The target is a DUF1801 domain-containing protein from Gammaproteobacteria, possibly one domain of a longer chain. The site, approached here by an antibody Fv, spans its N-terminal segment, several strands and the neighbouring loops. All structures and outcomes below come from a structural model, so they are plausible predictions that no experiment has checked.

Target sequence: MKYGGVLFSRARPFGGVFAYAGHVSLELSQGASLDDPYAVLEGGGKQRRHIKLRTLDDIETRQVAHYLRSAATLAE

Starting design: VH: QVQLQQSGPEDVKPGASVKISCKASGYSNENSLYFYNWVKQSPGKGLEWLAHITDEGETNYNPSLKSRATLTVDKSSSTVYLELRSLTSEDSSVYYCARDDVFFGPDPMDYWGQGTTVTVSS VL: DIVMTQTPSSLPVSLGDQASISCRSSQSLLDNNGFYSLEWYLQKPGQSPKLLIYKASNRFSGVPDRFSGSGSGTDFTLKISRVEAEDLGIYYCFQALQIPATFGAGTKLELK

This is the structural model for those sequences.
Amino acid sequence: MKYGGVLFSRARPFGGVFAYAGHVSLELSQGASLDDPYAVLEGGGKQRRHIKLRTLDDIETRQVAHYLRSAATLAE
Amino acid sequence: QVQLQQSGPEDVKPGASVKISCKASGYSNENSLYFYNWVKQSPGKGLEWLAHITDEGETNYNPSLKSRATLTVDKSSSTVYLELRSLTSEDSSVYYCARDDVFFGPDPMDYWGQGTTVTVSS
Amino acid sequence: DIVMTQTPSSLPVSLGDQASISCRSSQSLLDNNGFYSLEWYLQKPGQSPKLLIYKASNRFSGVPDRFSGSGSGTDFTLKISRVEAEDLGIYYCFQALQIPATFGAGTKLELK
């Protein structure tokens, strides 16, 4: 179910993007297994992490492409 | 087995507030994102989606609630809450919670609570 | 909002009949992964709704194969090949592609 969001898969689902009132959340199902060199991963769960995005500039400044590539590789 | 246990029935007067709980127990996938949905059913009528909350507290609301509702989550007890304010007789209904595993399950609400009856009477 | 229109509102049957229920959405339910975000639920008297079909055509675990879902775009159908007594109740179609998520008005499957 999408709830207005977008889901990402490789061999397995690995994340999604969901919109909320003040931000968009990029959710990464195995986020705890990723290196976090830019210190942008949030969340207190055992595995899932997220990146909050409040402006379009956040896509670049919070290194979304880096984390998506890493998460997609891990979902291979 | 996953169970969603809801709080008991509420008899309240017009203008009051009510807070309904929904406690999840059993299996939970640590890699997934869960949406807890609230669904209203008036006597002899169909189903209406009201709102949802994630296990991290993110929410979306049906505009039909007219800002009269607040969803919260207690992550430590896996319990979500629906508070409805300024109640009228039109709010007399059964309220269901339903959980959706958006990453790994079928993308539908496959676990439902037993329902909580709210009766608003003058 | 996506409006979900179910027909008929009431469907009288005899046990053993084939039953067919229609659901139309006001816009396409195709998601970003190429699946239709359309579900069918059954609510029996005094019970919570139960999932039958997800992604338009997939039977949920434990659902008998006499239930089948089909359709695409905006037109969807639930069929029951041989109605049994346990199949009686109210059937709802549902979309959560967009917020607000919306149900159809329901179809009551009942004995003649």

Numbering is sequential along each chain, not by an antibody scheme. At the start, both antibody chains surround target Tyr3. Heavy-chain Leu33, Phe35 and Phe103 lie against target Phe18, and heavy-chain Asp55 forms a salt bridge with target Arg48. This is the first working design.

The first step puts arginine in place of heavy-chain His52 and glutamine in place of light-chain Asn33, and is predicted to be deleterious. The histidine packs on target Tyr3, whereas the arginine lies against target Tyr20. Heavy-chain Asp100 and Val102 also stop packing on Tyr3. The glutamine gains a hydrogen bond to target Ser9, which apparently cannot offset the looser fit around Tyr3.

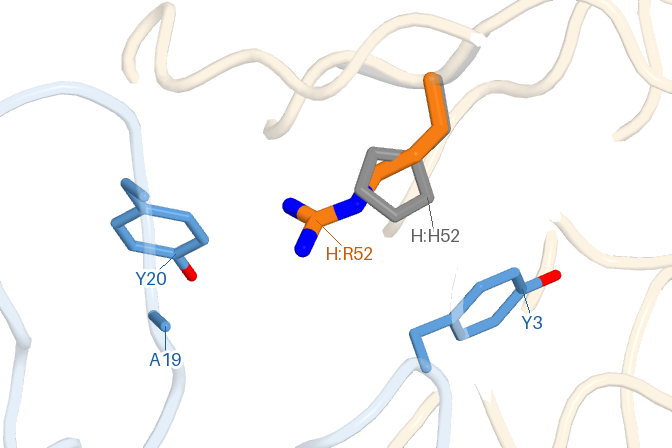
Arginine in place of heavy-chain His52, with the old side chain gray, the new one orange and target Tyr3, Ala19 and Tyr20 blue. Dashes in these pictures mark polar contacts in a single prediction; the text goes by what most predictions agree on, which may be fewer bonds.

Next come isoleucine in place of heavy-chain Glu56 and tryptophan in place of heavy-chain Phe103. The pair is inferior by the score, and the model cannot place the antibody reliably. Glu56 only grazes the target, but Phe103 fits among target Leu7, Gly15, Gly16, Phe18, Glu27 and Ser29. A larger ring may crowd that space, though this remains a guess.

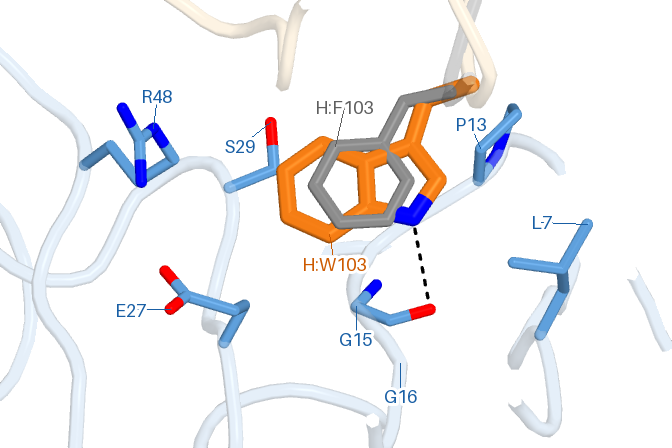
Tryptophan in place of heavy-chain Phe103, with target Leu7, Gly15, Gly16, Glu27 and Ser29.

Isoleucine in place of heavy-chain Phe35, with arginine in place of heavy-chain Asp107, is expected to reduce affinity greatly. No dependable binding geometry emerges. Phe35 spans the rings of target Tyr3 and Phe18, which a shorter, branched side chain may fail to do. The charge reversal near target Lys2 could also contribute.

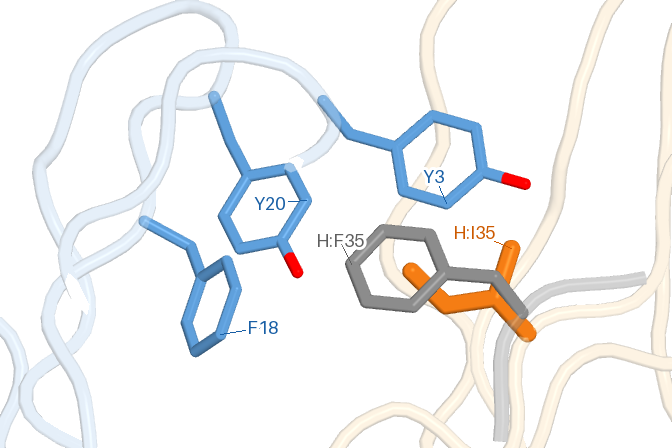
Isoleucine in place of heavy-chain Phe35, with target Tyr3, Phe18 and Tyr20.

Leucine in place of heavy-chain His52 and valine in place of light-chain Asn33 are together predicted to be neutral. The leucine keeps the packing on target Tyr3, suggesting that histidine's polar ring is dispensable, and the valine makes no lasting contact. The heavy chain gains contacts at target Tyr20 and Ala21, but its Val102 leaves Tyr3. The working design stays unchanged.

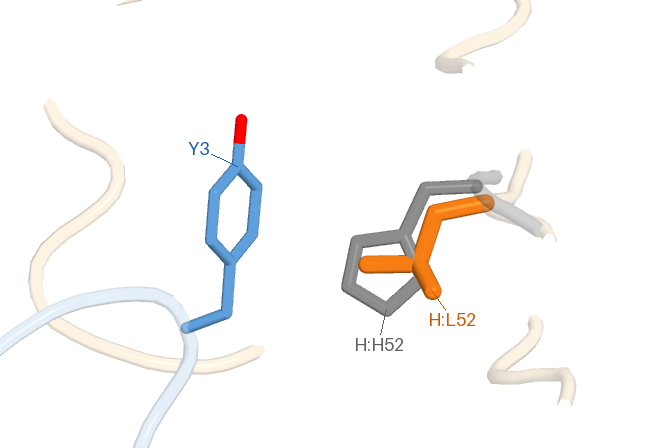
Leucine in place of heavy-chain His52, with target Tyr3.

A step with serine in place of heavy-chain Thr54 and phenylalanine in place of heavy-chain Asp107 is expected to reduce affinity. Serine, like threonine, only brushes target Tyr20. The aspartate sits at the edge of target Lys2 and Leu7, while the phenylalanine finds no stable partner, and heavy-chain Leu33 loses its packing on target Glu27. Removing a negative charge near Lys2 may be the cost.

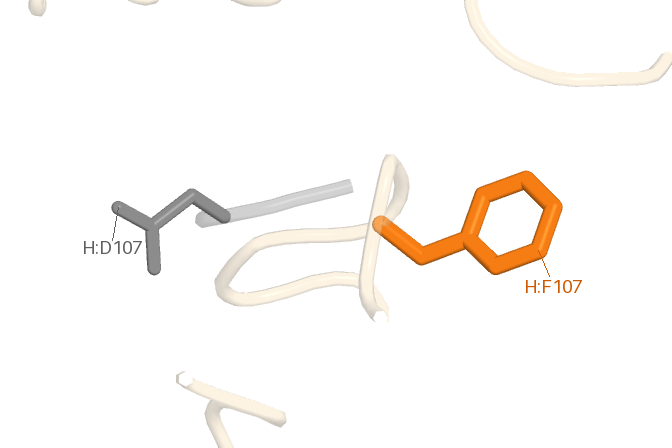
Phenylalanine in place of heavy-chain Asp107, with the old binder laid onto the new pose and no target residue near enough to draw.

Serine in place of heavy-chain Asp100, again with phenylalanine in place of heavy-chain Asp107, is predicted to be strongly deleterious. The complex is too uncertain for new contacts to be read. Asp100 both hydrogen-bonds to and packs on target Tyr3. Since the previous step also carries Phe107 and suffers less, losing Asp100 probably adds to the damage.

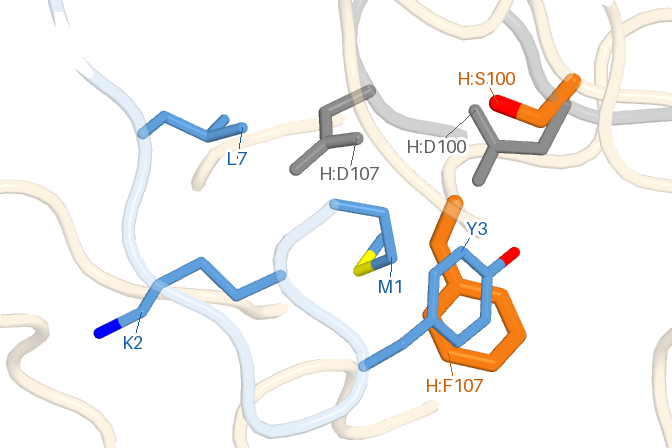
Serine in place of heavy-chain Asp100 and phenylalanine in place of heavy-chain Asp107, laid onto the earlier design's pose, with target Met1, Lys2, Tyr3 and Leu7.

With glutamate in place of heavy-chain Leu33 and tyrosine in place of light-chain Asp31, the design is far inferior by the score. Its placement is again unreliable. Leu33 packs on target Phe18, Glu27 and Arg48, so a carboxylate there could be partly buried beside another acid. Asp31 has no steady contact to lose, but the bulk of tyrosine may matter too.

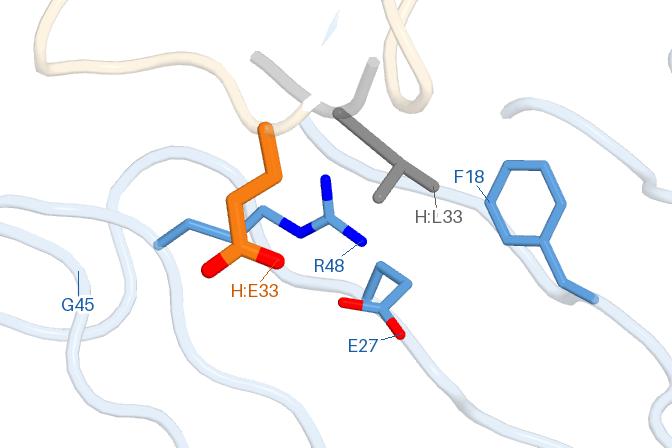
Glutamate in place of heavy-chain Leu33, with target Phe18, Glu27, Gly45 and Arg48.

Alanine in place of heavy-chain Asn31, with tyrosine in place of light-chain Leu97, is expected to enhance affinity. The alanine packs on target Ser29 and Gln47 as the asparagine does, with no amide to desolvate. The tyrosine keeps the backbone hydrogen bond to target Gly4 and adds packing on target Met1. Light-chain Asp31 gains a hydrogen bond to the Met1 backbone, while light-chain Asn32 releases target Val6 and Leu7. Neither substitution can be credited alone, and both enter the working design.

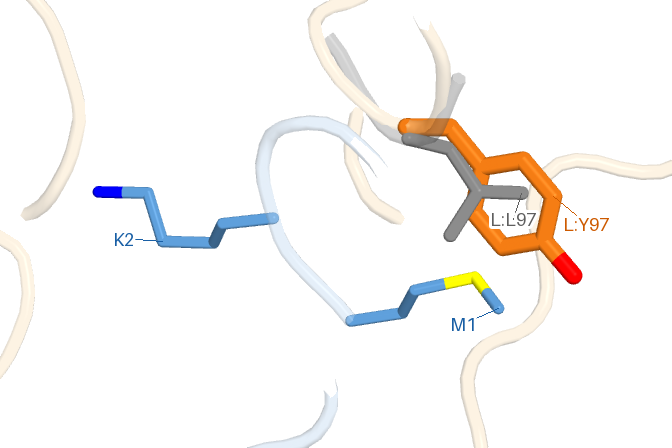
Tyrosine in place of light-chain Leu97, with target Met1 and Lys2.

The following step puts lysine in place of heavy-chain Leu33 and leucine in place of light-chain Tyr97. A large reduction in affinity is expected. The lysine retains packing on target Phe18 and forms a salt bridge with target Glu27, but brings its positive charge close to target Arg48. Leucine at light-chain 97 preserves the tyrosine's contacts, so the lysine is the likelier cause.

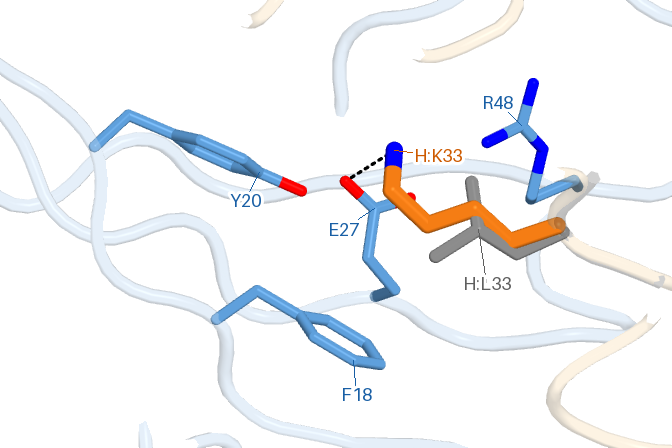
Lysine in place of heavy-chain Leu33, with target Phe18, Tyr20, Glu27 and Arg48.

Arginine in place of heavy-chain Phe35 and aspartate in place of light-chain Tyr97 are predicted to be highly deleterious. The arginine hydrogen-bonds to the backbone of target Tyr3 but gives up target Phe18. The aspartate trades target Met1 and Gly4 for a backbone bond with Tyr3 and a salt bridge with target Lys2. Meanwhile heavy-chain Asp100 loses its own bridge to Lys2 and, with heavy-chain Val102, its packing on Tyr3. The new polar contacts seem a poor exchange for the aromatic cluster.

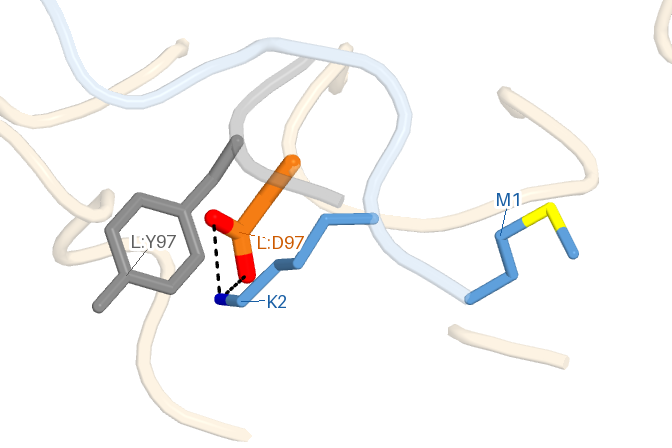
Aspartate in place of light-chain Tyr97, with target Met1 and Lys2.

Aspartate in place of heavy-chain Leu33, with leucine in place of heavy-chain Glu58, is much inferior by the score. The aspartate leaves target Phe18 to hydrogen-bond with the backbone of target Lys46, Gln47 and Arg48, and heavy-chain Glu30 and Ala31 lose packing on Gln47. Leu58 still lies on target Tyr20 but cannot keep the hydrogen bond to target His23. Either change may contribute, though both acids and lysine at heavy-chain 33 now accompany large losses.

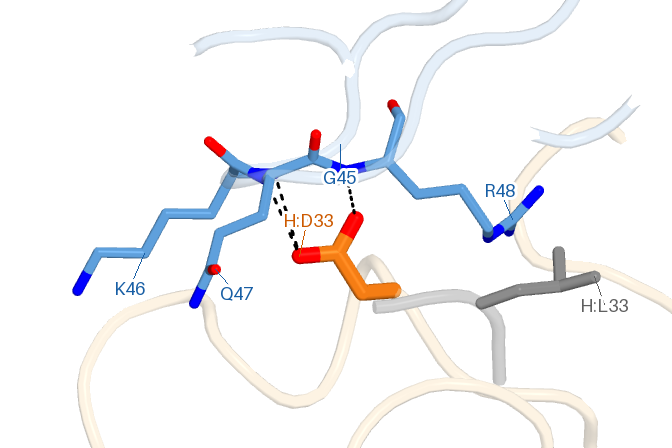
Aspartate in place of heavy-chain Leu33, with the old binder laid onto the new pose and target Gly45, Lys46, Gln47 and Arg48.

For aspartate in place of heavy-chain Glu30 and leucine in place of light-chain Tyr97, the prediction is neutral. The shorter acid still packs on target Lys46 and Gln47, and the leucine keeps target Met1 and Gly4. Light-chain 97 thus seems not to need a ring, which further implicates heavy-chain Lys33 in the earlier loss. Neither substitution is kept.

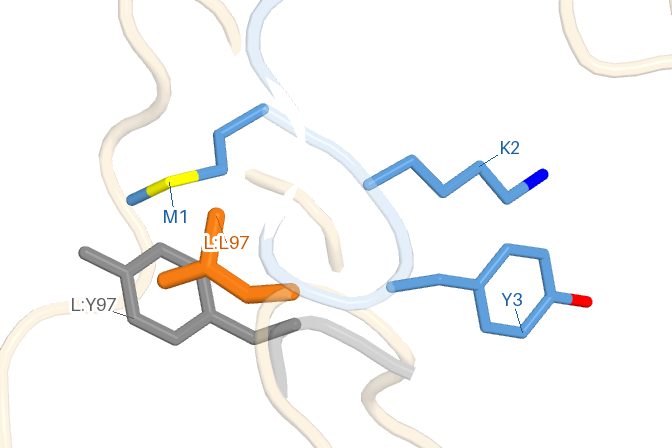
Leucine in place of light-chain Tyr97, with target Met1, Lys2 and Tyr3.

Proline in place of heavy-chain Val102, alongside tryptophan in place of heavy-chain Phe103, is expected to reduce affinity sharply. The proline packs on target Lys2, whereas the valine packs on target Tyr3. The tryptophan reaches target Pro13 and Arg48 but leaves target Gly16 and Ser29, and heavy-chain Phe104 loses Pro13. The larger ring may displace its neighbour, and proline may also distort the loop.

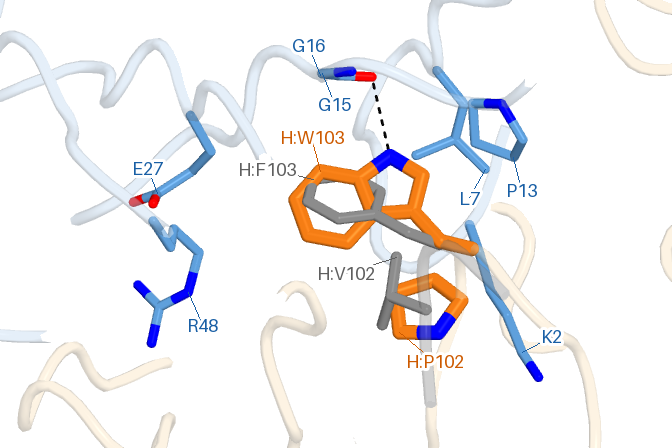
Tryptophan in place of heavy-chain Phe103 and proline in place of heavy-chain Val102, with target Lys2, Leu7, Pro13, Gly15, Glu27 and Arg48.

Proline in place of heavy-chain Glu30 and glutamine in place of light-chain Asn33 are predicted to be beneficial. The proline gives up target Lys46, keeps target Gln47 and gains a backbone hydrogen bond with target Arg48, perhaps by stiffening the loop. The glutamine, longer than asparagine, packs on target Leu7 and hydrogen-bonds to target Ser9. Heavy-chain Glu58 also gains a salt bridge with target Lys52. Glutamine makes the same Ser9 bond in the first step, so that loss more likely stems from heavy-chain Arg52. The working design takes both substitutions.

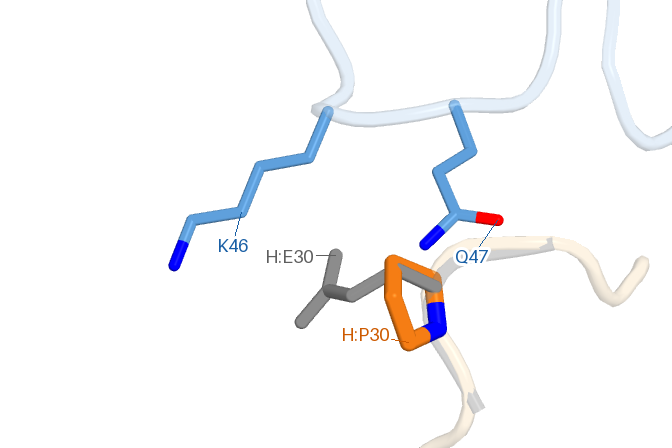
Proline in place of heavy-chain Glu30, with target Lys46 and Gln47.

With proline in place of heavy-chain Ser32 and glutamate in place of light-chain Tyr97, affinity is expected to fall. Pro32 keeps the backbone bond to target Arg48, and Glu97 retains the tyrosine's contacts while adding a hydrogen bond to the backbone of target Met1. However, heavy-chain Pro30 loses target Gln47 and Arg48, and heavy-chain Phe103 leaves target Phe18. A second proline may overconstrain the loop, although the acid could share the blame.

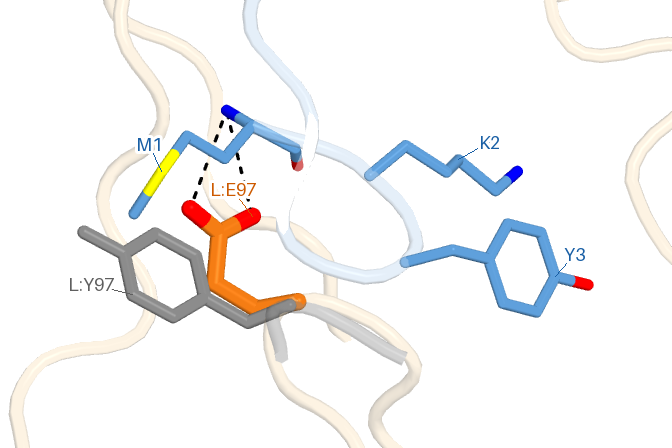
Glutamate in place of light-chain Tyr97, with target Met1, Lys2 and Tyr3.

Aspartate in place of heavy-chain Glu56, with glycine in place of light-chain Ala96, is about level by the score. Where the glutamate hardly reaches the target, the aspartate forms a salt bridge with target Arg48 but sits near the like charge of target Glu27. Glycine keeps the backbone bond to target Tyr3 without alanine's packing, and heavy-chain Asn37 stops packing there too. Gains and losses may cancel, and the pair is set aside.

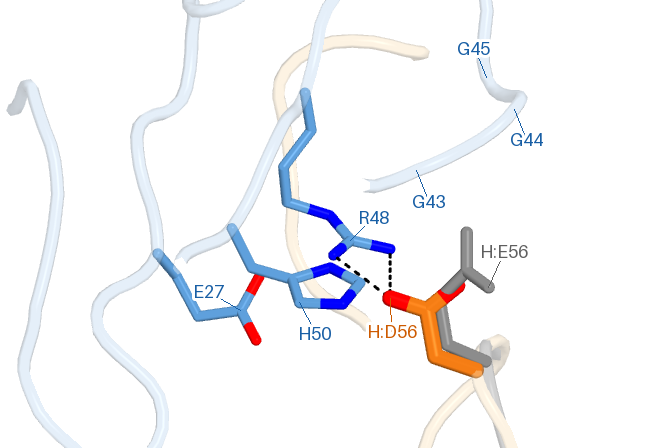
Aspartate in place of heavy-chain Glu56, with target Glu27, Gly43, Gly44, Arg48 and His50.

Valine in place of heavy-chain Phe35 and glutamate in place of light-chain Asp31 are predicted to be severely deleterious. The model settles on no trustworthy arrangement. Valine is probably too small to span target Tyr3 and Phe18, and a longer acid may disturb the aspartate's hydrogen bond to the backbone of target Met1.

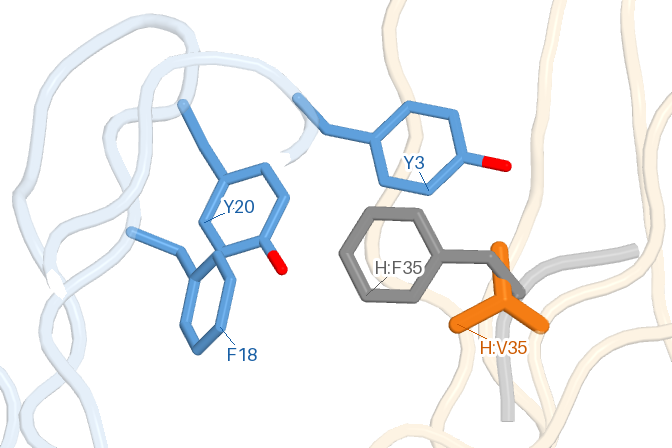
Valine in place of heavy-chain Phe35, laid onto the earlier design's pose, with target Tyr3, Phe18 and Tyr20.

Tyrosine in place of heavy-chain Ser32, combined with valine in place of heavy-chain Phe35, is far inferior by the score. Here too the docking is uncertain. Ser32 binds target Arg48 through the backbone, and whether a bulky ring fits there is unresolved. Every replacement of Phe35 accompanies a large loss, whatever its partner, which points to that ring as important.

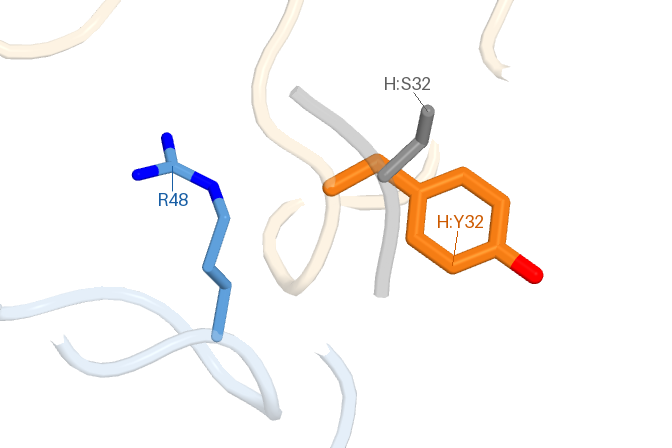
Tyrosine in place of heavy-chain Ser32, laid onto the earlier design's pose, with target Arg48.

The best design overall carries heavy-chain Pro30 and Ala31 with light-chain Gln33 and Tyr97. It is far superior to the start by the score, and its predicted interface is moderately confident.

Final design: VH: QVQLQQSGPEDVKPGASVKISCKASGYSNPASLYFYNWVKQSPGKGLEWLAHITDEGETNYNPSLKSRATLTVDKSSSTVYLELRSLTSEDSSVYYCARDDVFFGPDPMDYWGQGTTVTVSS VL: DIVMTQTPSSLPVSLGDQASISCRSSQSLLDNQGFYSLEWYLQKPGQSPKLLIYKASNRFSGVPDRFSGSGSGTDFTLKISRVEAEDLGIYYCFQAYQIPATFGAGTKLELK

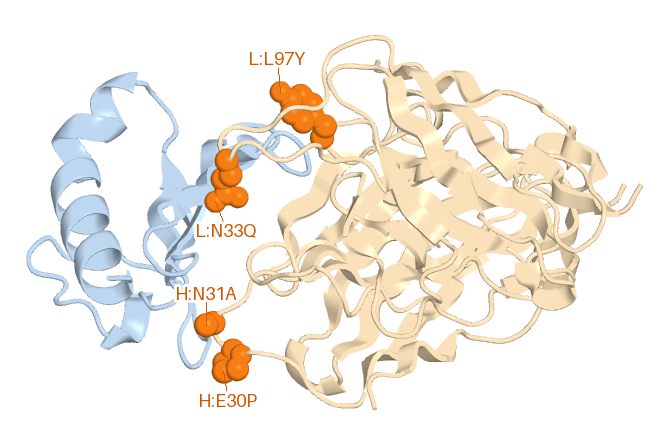
The whole final complex, with the target pale blue, the binder pale orange and side chains that differ from the start as orange spheres.

The predictions favor a binder that encloses target Tyr3 and covers target Phe18, with the caution that every substitution is tested in a pair. That means phenylalanine at heavy-chain 35 and 103, nonpolar leucine and valine at heavy-chain 33 and 102, and histidine or leucine at heavy-chain 52. Around this core, they favor aspartates at heavy-chain 100 and 107 to meet target Lys2, with Asp100 also bonding to Tyr3. The modelled interface pairs heavy-chain Asp55 with target Arg48, and heavy-chain Glu58 with target His23 and Lys52.

At the rim, the predictions favor proline and alanine at heavy-chain 30 and 31 against target Gln47, glutamine at light-chain 33 to reach target Ser9, and tyrosine or leucine at light-chain 97 over target Met1. They disfavor charge at heavy-chain 33, a smaller or charged side chain at heavy-chain 35, arginine at heavy-chain 52, tryptophan at heavy-chain 103 and, less certainly, acids at light-chain 97 or changes to heavy-chain Ser32. Above all, they argue against gaining a salt bridge or hydrogen bond at the expense of packing on target Tyr3 and Phe18.